The starting design is a 67-residue helical minibinder that rests its second and third helices against the target, a response regulator transcription factor from Sedimenticola (possibly a single domain of it). Nothing here was measured: structures and changes in binding alike are computed predictions.

Target: MPKFLVADDHPLFREALRQVIEEYFEDVEIIEVSTLDEAVQRASEDFDLDLILLDLRMPGSEGFSGLVSIRNAAPTIPVAIVSASEDPDAIRRGLTCGAFGFITKSSPKARIAEAIETVLAGGTYVPDELENAQLTTGPRSTLDHEFQKKFALLTPAELSVLQHLTEGKPNKIIACELDIKESTVKAHISSVLRKLGVNSRTQAVLAAQKLGNVE

Starting binder: MEEIEEFIREIVDFAISKKGVNYFLVFLFLKAFIQRLGLSRKEQSRAVRFAQRLLKRYERREREERR

Predicted starting complex, target first:
Amino acid sequence: MPKFLVADDHPLFREALRQVIEEYFEDVEIIEVSTLDEAVQRASEDFDLDLILLDLRMPGSEGFSGLVSIRNAAPTIPVAIVSASEDPDAIRRGLTCGAFGFITKSSPKARIAEAIETVLAGGTYVPDELENAQLTTGPRSTLDHEFQKKFALLTPAELSVLQHLTEGKPNKIIACELDIKESTVKAHISSVLRKLGVNSRTQAVLAAQKLGNVE
Amino acid sequence: MEEIEEFIREIVDFAISKKGVNYFLVFLFLKAFIQRLGLSRKEQSRAVRFAQRLLKRYERREREERR
Repeated sequence: MPKFLVADDHPLFREALRQVIEEYFEDVEIIEVSTLDEAVQRASEDFDLDLILLDLRMPGSEGFSGLVSIRNAAPTIPVAIVSASEDPDAIRRGLTCGAFGFITKSSPKARIAEAIETVLAGGTYVPDELENAQLTTGPRSTLDHEFQKKFALLTPAELSVLQHLTEGKPNKIIACELDIKESTVKAHISSVLRKLGVNSRTQAVLAAQKLGNVE
Repeated sequence: MEEIEEFIREIVDFAISKKGVNYFLVFLFLKAFIQRLGLSRKEQSRAVRFAQRLLKRYERREREERR
């Protein structure tokens, strides 16, 4: 049974979100909070949350620091931003800070439901405002683009190891089939995670520009 | 689905064997991996939820075992 946290201090919009969720999803438990501190507390304590719908403009929140706080407290719960802003730069920054969706408050009910479904399925929801701007100036999903670039850094050997893992083969068998040591297979897996994560452009951006104030 | 969940568990088990696990980044990797598999939307949601729950269990267990 899905459980959503709605963090927004505007009662009318919270009610509108509740109506969308109840109309388009069955048996969803909805938890509502109206301050960032409450949102962070619930996110860190409630391991059954499937989604956080976060308004950046509530008590205790400045810019994207609220998103960073939630992400740090509950790194495995997807967060979709809900905002009155239609500014493409704000949307882009929210996605760069780790939001898995950006929902404008003016969106029709069906679009809000689509956004929620997309995020729950592991996708990233980008609103029409940013999508239209991308069509005039560049490729779609510009912010997912950074993670796609990281996948492009994988060598054929790293992809081969990943492919063998999807076939259910243990590291020892992979090592045998690729004619390499098991320690080399483990190093390839470690390199895949490193290229996609730790010593990457993403870490540098997050540490230098976003986390300096939160720490 | 059982094969996909088994592979997700192998990735998580490997990541957990490293010191200083960044659970957010592992989750991002798993989400991107799941999207590549050509699954239906419902199957994708199931796999994402499985990955989410598994990572959260390990994160919580790690915190409880800290000295």

On binder helix 2, Y23, F24, F27 and L28 cover a largely nonpolar target patch around P75, T76, P78 and F100, while K31 and Q35 reach target G122. Helix 3 runs from target E117 and A121 to the loop spanning F47 to D50, where binder R49 and R53 form salt bridges with D50. All mutations are in the binder, and each mutant is compared with its parent, the best design so far.

## Mutant 1

What does Y23→F do? The mutant is predicted to bind more weakly. In helix 2, Y23 lies against target P75, but with phenylalanine the binder has no reliable placement. Only a hydroxyl is removed, and tyrosine's packing contact does not explain why that matters.

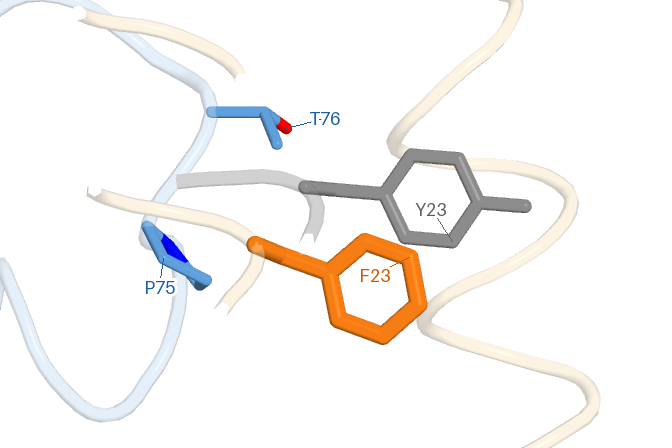
Y23→F beside target P75 and T76, with the old side chain gray, the new one orange and target residues blue. These views use one predicted model apiece and draw its polar contacts as dashes; the text follows the consensus of the predictions, so the two can differ.

## Mutant 2

How does K18→E + S45→A + R53→V fare? Computed binding goes down, and the pose becomes uncertain. K18, in a loop, has no lasting target contact, and S45 only grazes target L120 and A121. R53 hydrogen-bonds to the target backbone at F47 and D48 and pairs with D50. Valine can do neither, making it the likeliest cause, though it is not tested alone.

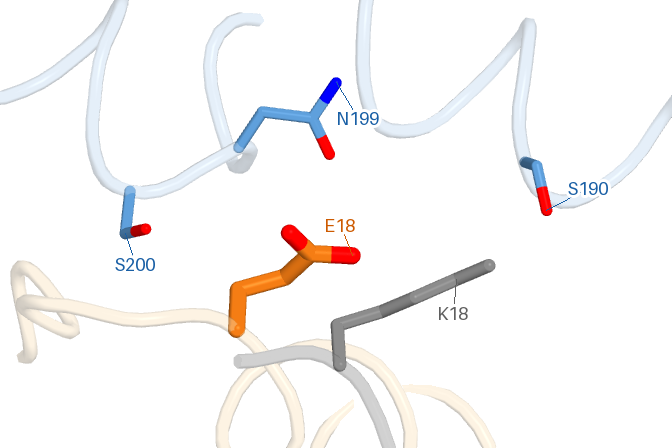
K18→E with target S190, N199 and S200.

## Mutant 3

What follows from E10→L + F33→I + Q44→Y? Predicted affinity decreases sharply, with no dependable pose. Of these positions, only Q44 in helix 3 steadily touches the target, at A121. A bulky ring may fit poorly there, but the other mutations could also disturb the binder's fold.

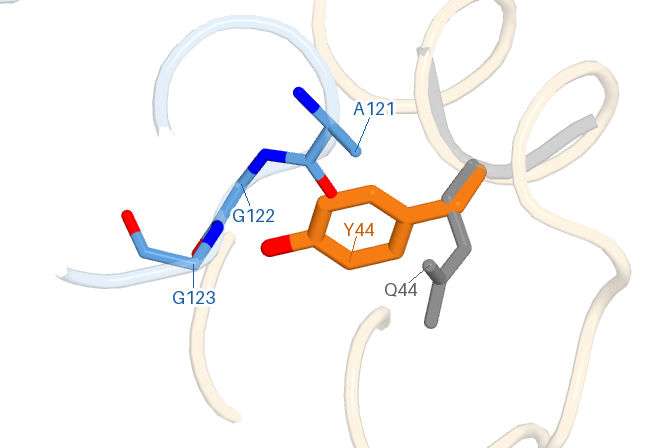
Q44→Y, overlaid on the parent's pose, with target A121, G122 and G123.

## Mutant 4

What happens with L28→M? Predicted affinity stays about level. Methionine, also nonpolar but more flexible, keeps leucine's contact with target F100 and reaches Q148. The binder shifts, bringing its V48 against target A121. These additions yield no clear benefit, so the parent stays.

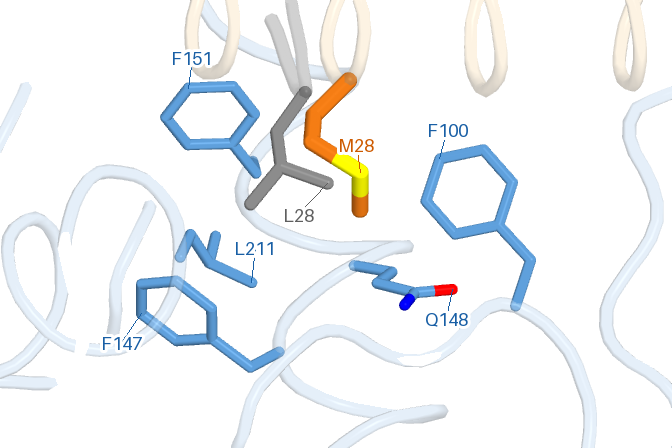
L28→M with target F100, F147, Q148, F151 and L211.

## Mutant 5

What is the effect of L28→F + K31→L + Q52→L? The modelled interaction gets much weaker, and the binder's position is unresolved. In the parent, L28 and K31 lean on target F100, while K31 and Q52 hydrogen-bond to the target backbone at G122 and L49, respectively. Leucine side chains cannot make those bonds, and a ring at 28 may add crowding, but the effects cannot be separated.

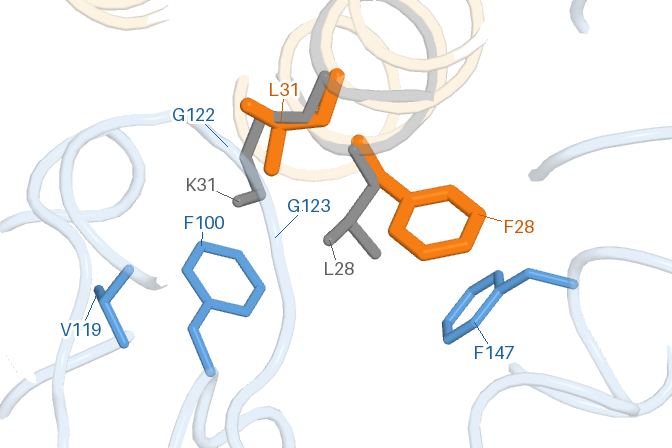
K31→L and L28→F, overlaid on the parent's pose, near target F100, V119, G122 and G123.

## Mutant 6

How does Y23→R compare with the parent? It is predicted to bind more weakly and has no well-defined pose. A flexible, charged chain replaces the ring on target P75. Since phenylalanine also falls short, this site may favor tyrosine's combination of ring and hydroxyl.

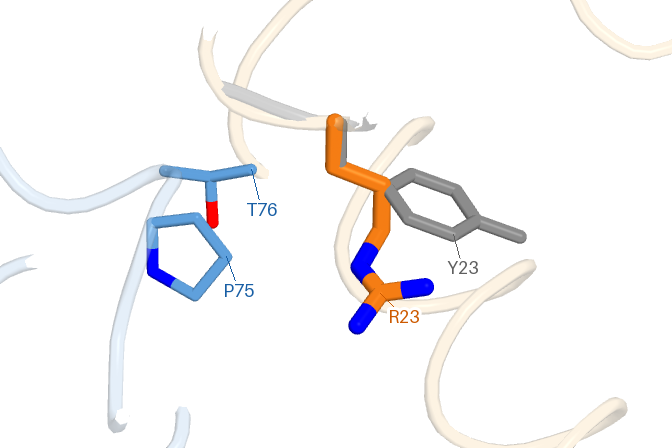
Y23→R, overlaid on the parent's pose, with target P75 and T76.

## Mutant 7

What does F7→R + F14→V + V48→P do? Computed binding goes down, leaving the placement unclear. Neither helix 1 phenylalanine holds a steady target contact, and V48 merely brushes target L120, A121 and G122. The cause may lie within the binder: proline tends to break helices, and losing large nonpolar residues can loosen a fold.

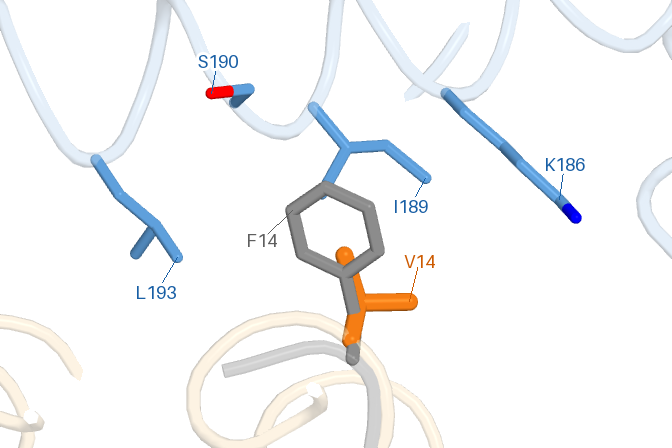
F14→V, overlaid on the parent's pose, with target K186, I189, S190 and L193.

## Mutant 8

Where does F14→M + R41→V + R49→H lead? Predicted affinity decreases, and no trustworthy pose emerges. F14 makes no consistent target contact, but on helix 3, R41 pairs with target E117 and touches A121, while R49 pairs with target D50 and bonds to the M1 backbone. Valine and the mostly neutral histidine are poor partners for acids, which plausibly explains the decline.

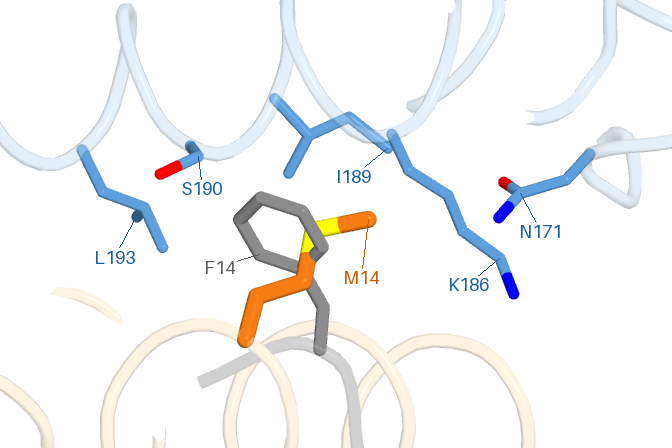
F14→M with target N171, K186, I189, S190 and L193.

## Mutant 9

What happens with F27→L? The modelled interaction gets weaker. From helix 2, the F27 ring spans target T76, P78 and F100; with leucine, the binder cannot be placed with confidence. This parent may depend on the ring's broad coverage.

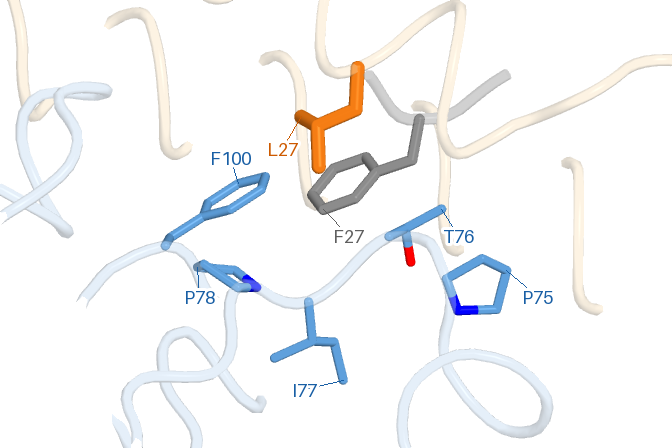
F27→L with target P75, T76, I77, P78 and F100.

## Mutant 10

How does R36→M fare? The mutant is predicted to bind more weakly, and its pose is in doubt. The mutation removes a positive charge from helix 2, but R36 has no persistent target partner, so the contacts leave this result unexplained.

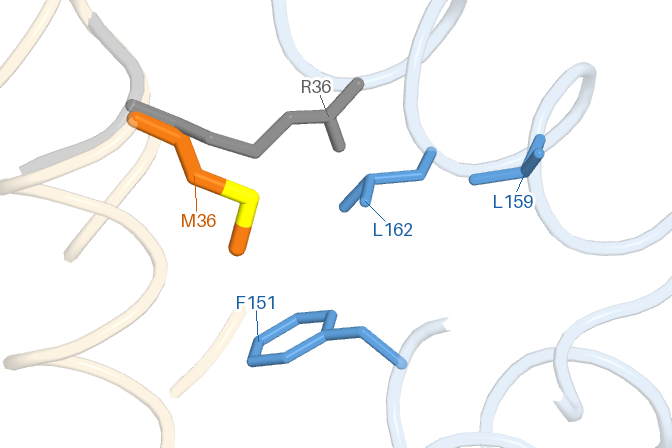
R36→M, overlaid on the parent's pose, with target F151, L159 and L162.

## Mutant 11

What follows from E10→I + R36→N + R53→E? Computed binding goes down, with no settled pose. E10 and R36 lack steady target contacts, whereas R53 sits against target D48 and D50, acids that should repel glutamate. Still, position 36 proves sensitive by itself in mutant 10, so the charge reversal may not be the whole cause.

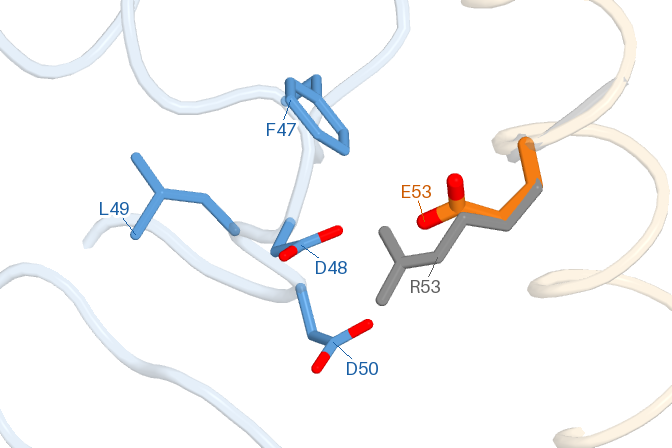
R53→E, overlaid on the parent's pose, with target F47, D48, L49 and D50.

## Mutant 12

What does K31→R do? Predicted affinity increases greatly. Like lysine, arginine lies against target F100 and G122, but it trades the hydrogen bond to G122 for bonds to the V119 and G123 backbone. Its broad guanidinium group can donate in several directions, which probably suits this turn of the target chain. Binder L28, F29 and V48 also gain contacts with target Q148, T155 and A121, respectively. This mutant becomes the parent.

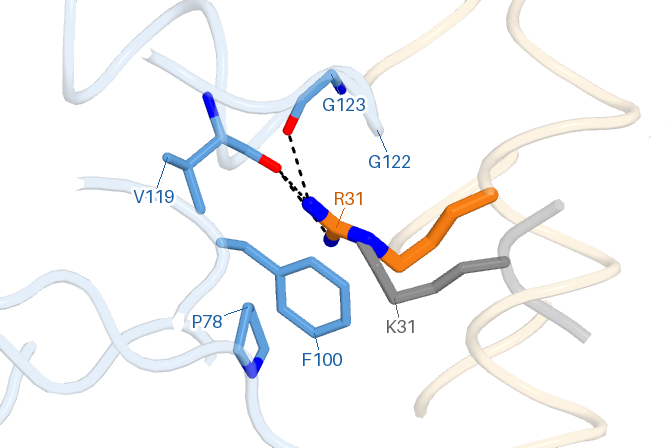
K31→R with target P78, F100, V119, G122 and G123.

## Mutant 13

What is the effect of Q44→A? The modelled interaction gets far weaker, and the pose is no longer reliable. Glutamine rests on target A121, which alanine may be too short to reach. Together with the tyrosine in mutant 3, this hints at a need for glutamine's particular size and polarity, though only alanine is tested alone.

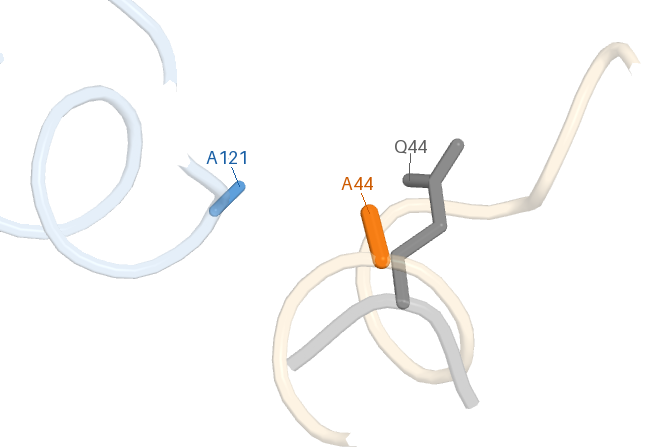
Q44→A with target A121.

## Mutant 14

How does K19→L + F24→Y + R31→Y compare? Computed binding drops steeply, and the placement is uncertain. The loop residue K19 only skims target E167. F24 nestles among target R71, P75, G98, F100, L211 and G212, where an added hydroxyl may not fit. Tyrosine at 31 is unlikely to reproduce arginine's bonds to target V119 and G123. Either aromatic substitution could be responsible.

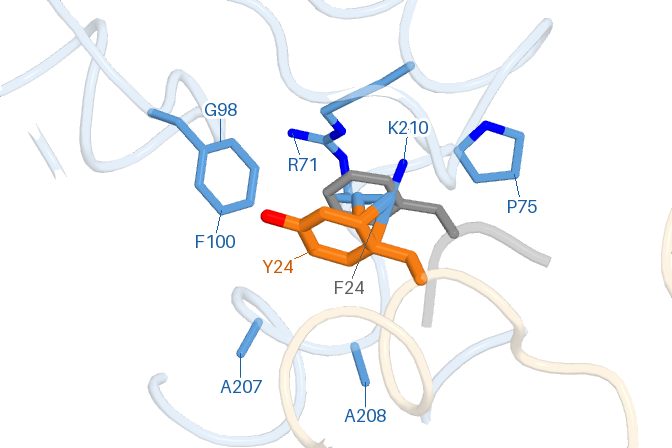
F24→Y with target residues including R71, P75, G98 and F100.

## Mutant 15

Where does L28→R + K56→A + E59→L lead? The mutant is predicted to bind more tightly. R28 keeps the contact with target F100 but gives up Q148 and L211. On helix 3, A56 still touches target F47, without lysine's backbone hydrogen bond, and L59 reaches F47 as well as the P75 that glutamate touched. Leucine plausibly suits these nonpolar rings better, although no single mutation can be credited.

The pose shifts too: binder Y23 meets target T76 and binder R63 bonds to the target N72 backbone, while binder F29 and A32 leave target T155 and A152. All three mutations carry forward in the new parent.

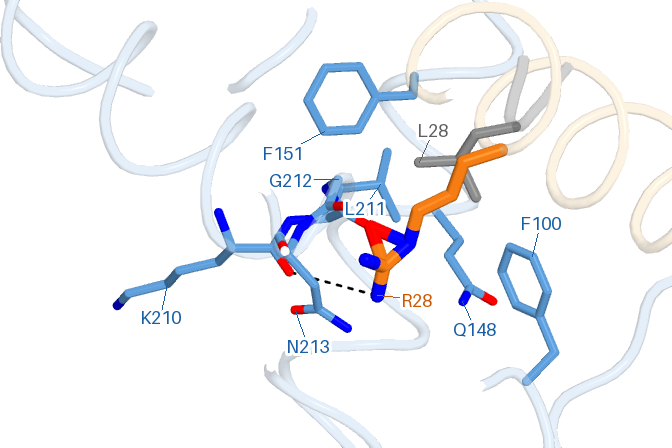
L28→R with target residues including F100, Q148, F151 and L211.

## Mutant 16

What happens with I11→R + L25→Y + F29→Y? Computed binding is essentially unchanged. None of the original residues steadily contacts the target, nor do the new tyrosines, and R11 only grazes target L154. Binder Q44 gains a hydrogen bond to the target A121 backbone, with no evident benefit. The parent is kept.

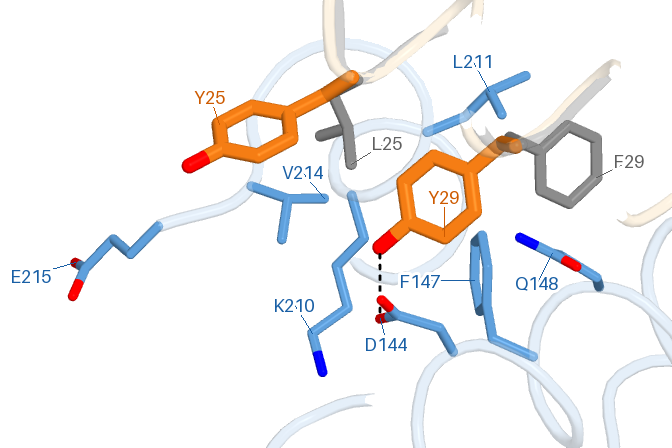
F29→Y and L25→Y, with the parent overlaid on the new pose, near target F147, Q148, L211 and V214.

## Mutant 17

What does F27→L do in the current parent? Predicted affinity holds about steady. Leucine keeps target T76 but loses P78 and F100. Binder L59 picks up T76, while binder Q52 loses its bond to that residue's backbone. The contrast with mutant 9 suggests that the mutations adopted since then make the ring less necessary. The parent retains F27.

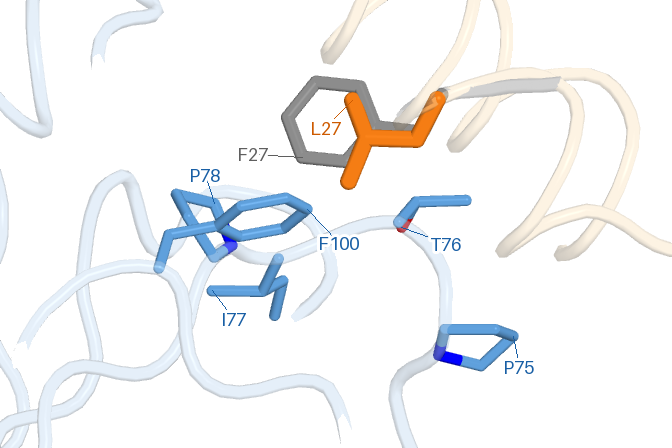
F27→L, with the parent overlaid on the new pose, near target P75, T76, P78 and F100.

## What the target wants

The best design is mutant 15, carrying L28→R + K31→R + K56→A + E59→L. It is predicted to bind far more tightly than the starting design, with a confidently modelled interface.

Final binder: MEEIEEFIREIVDFAISKKGVNYFLVFRFLRAFIQRLGLSRKEQSRAVRFAQRLLARYLRREREERR

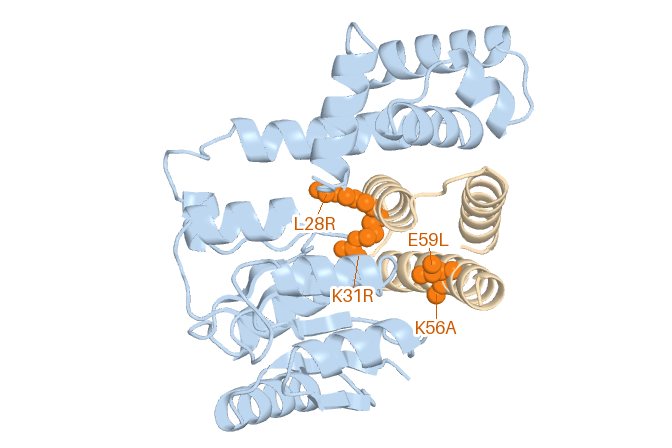
The final complex, with the target pale blue, the binder pale orange and side chains that differ from the start as orange spheres.

The predictions favor aromatic cover from helix 2 over target P75, T76, P78 and F100: tyrosine at binder position 23, and phenylalanine at 24 and 27, though leucine is tolerated at 27 in the improved design. Position 28 can touch target F100 with leucine, methionine or arginine. The clearest single gain comes from arginine at 31, which bonds to the target backbone at V119 and G123.

Along helix 3, they favor glutamine at 44 against target A121, glutamine at 52 for the target backbone at L49 and T76, and arginines at 49 and 53 facing the acidic D48 and D50 region. Alanine at 56 and leucine at 59 suit target F47, on the evidence of a combined mutant.

The predictions argue against replacing Y23, shortening Q44 or changing R36 to methionine. Less certainly, they discourage proline in helix 3, leucine or tyrosine at 31, and loss of positive charge beside the target's acids. Extra contacts alone do not ensure tighter predicted binding.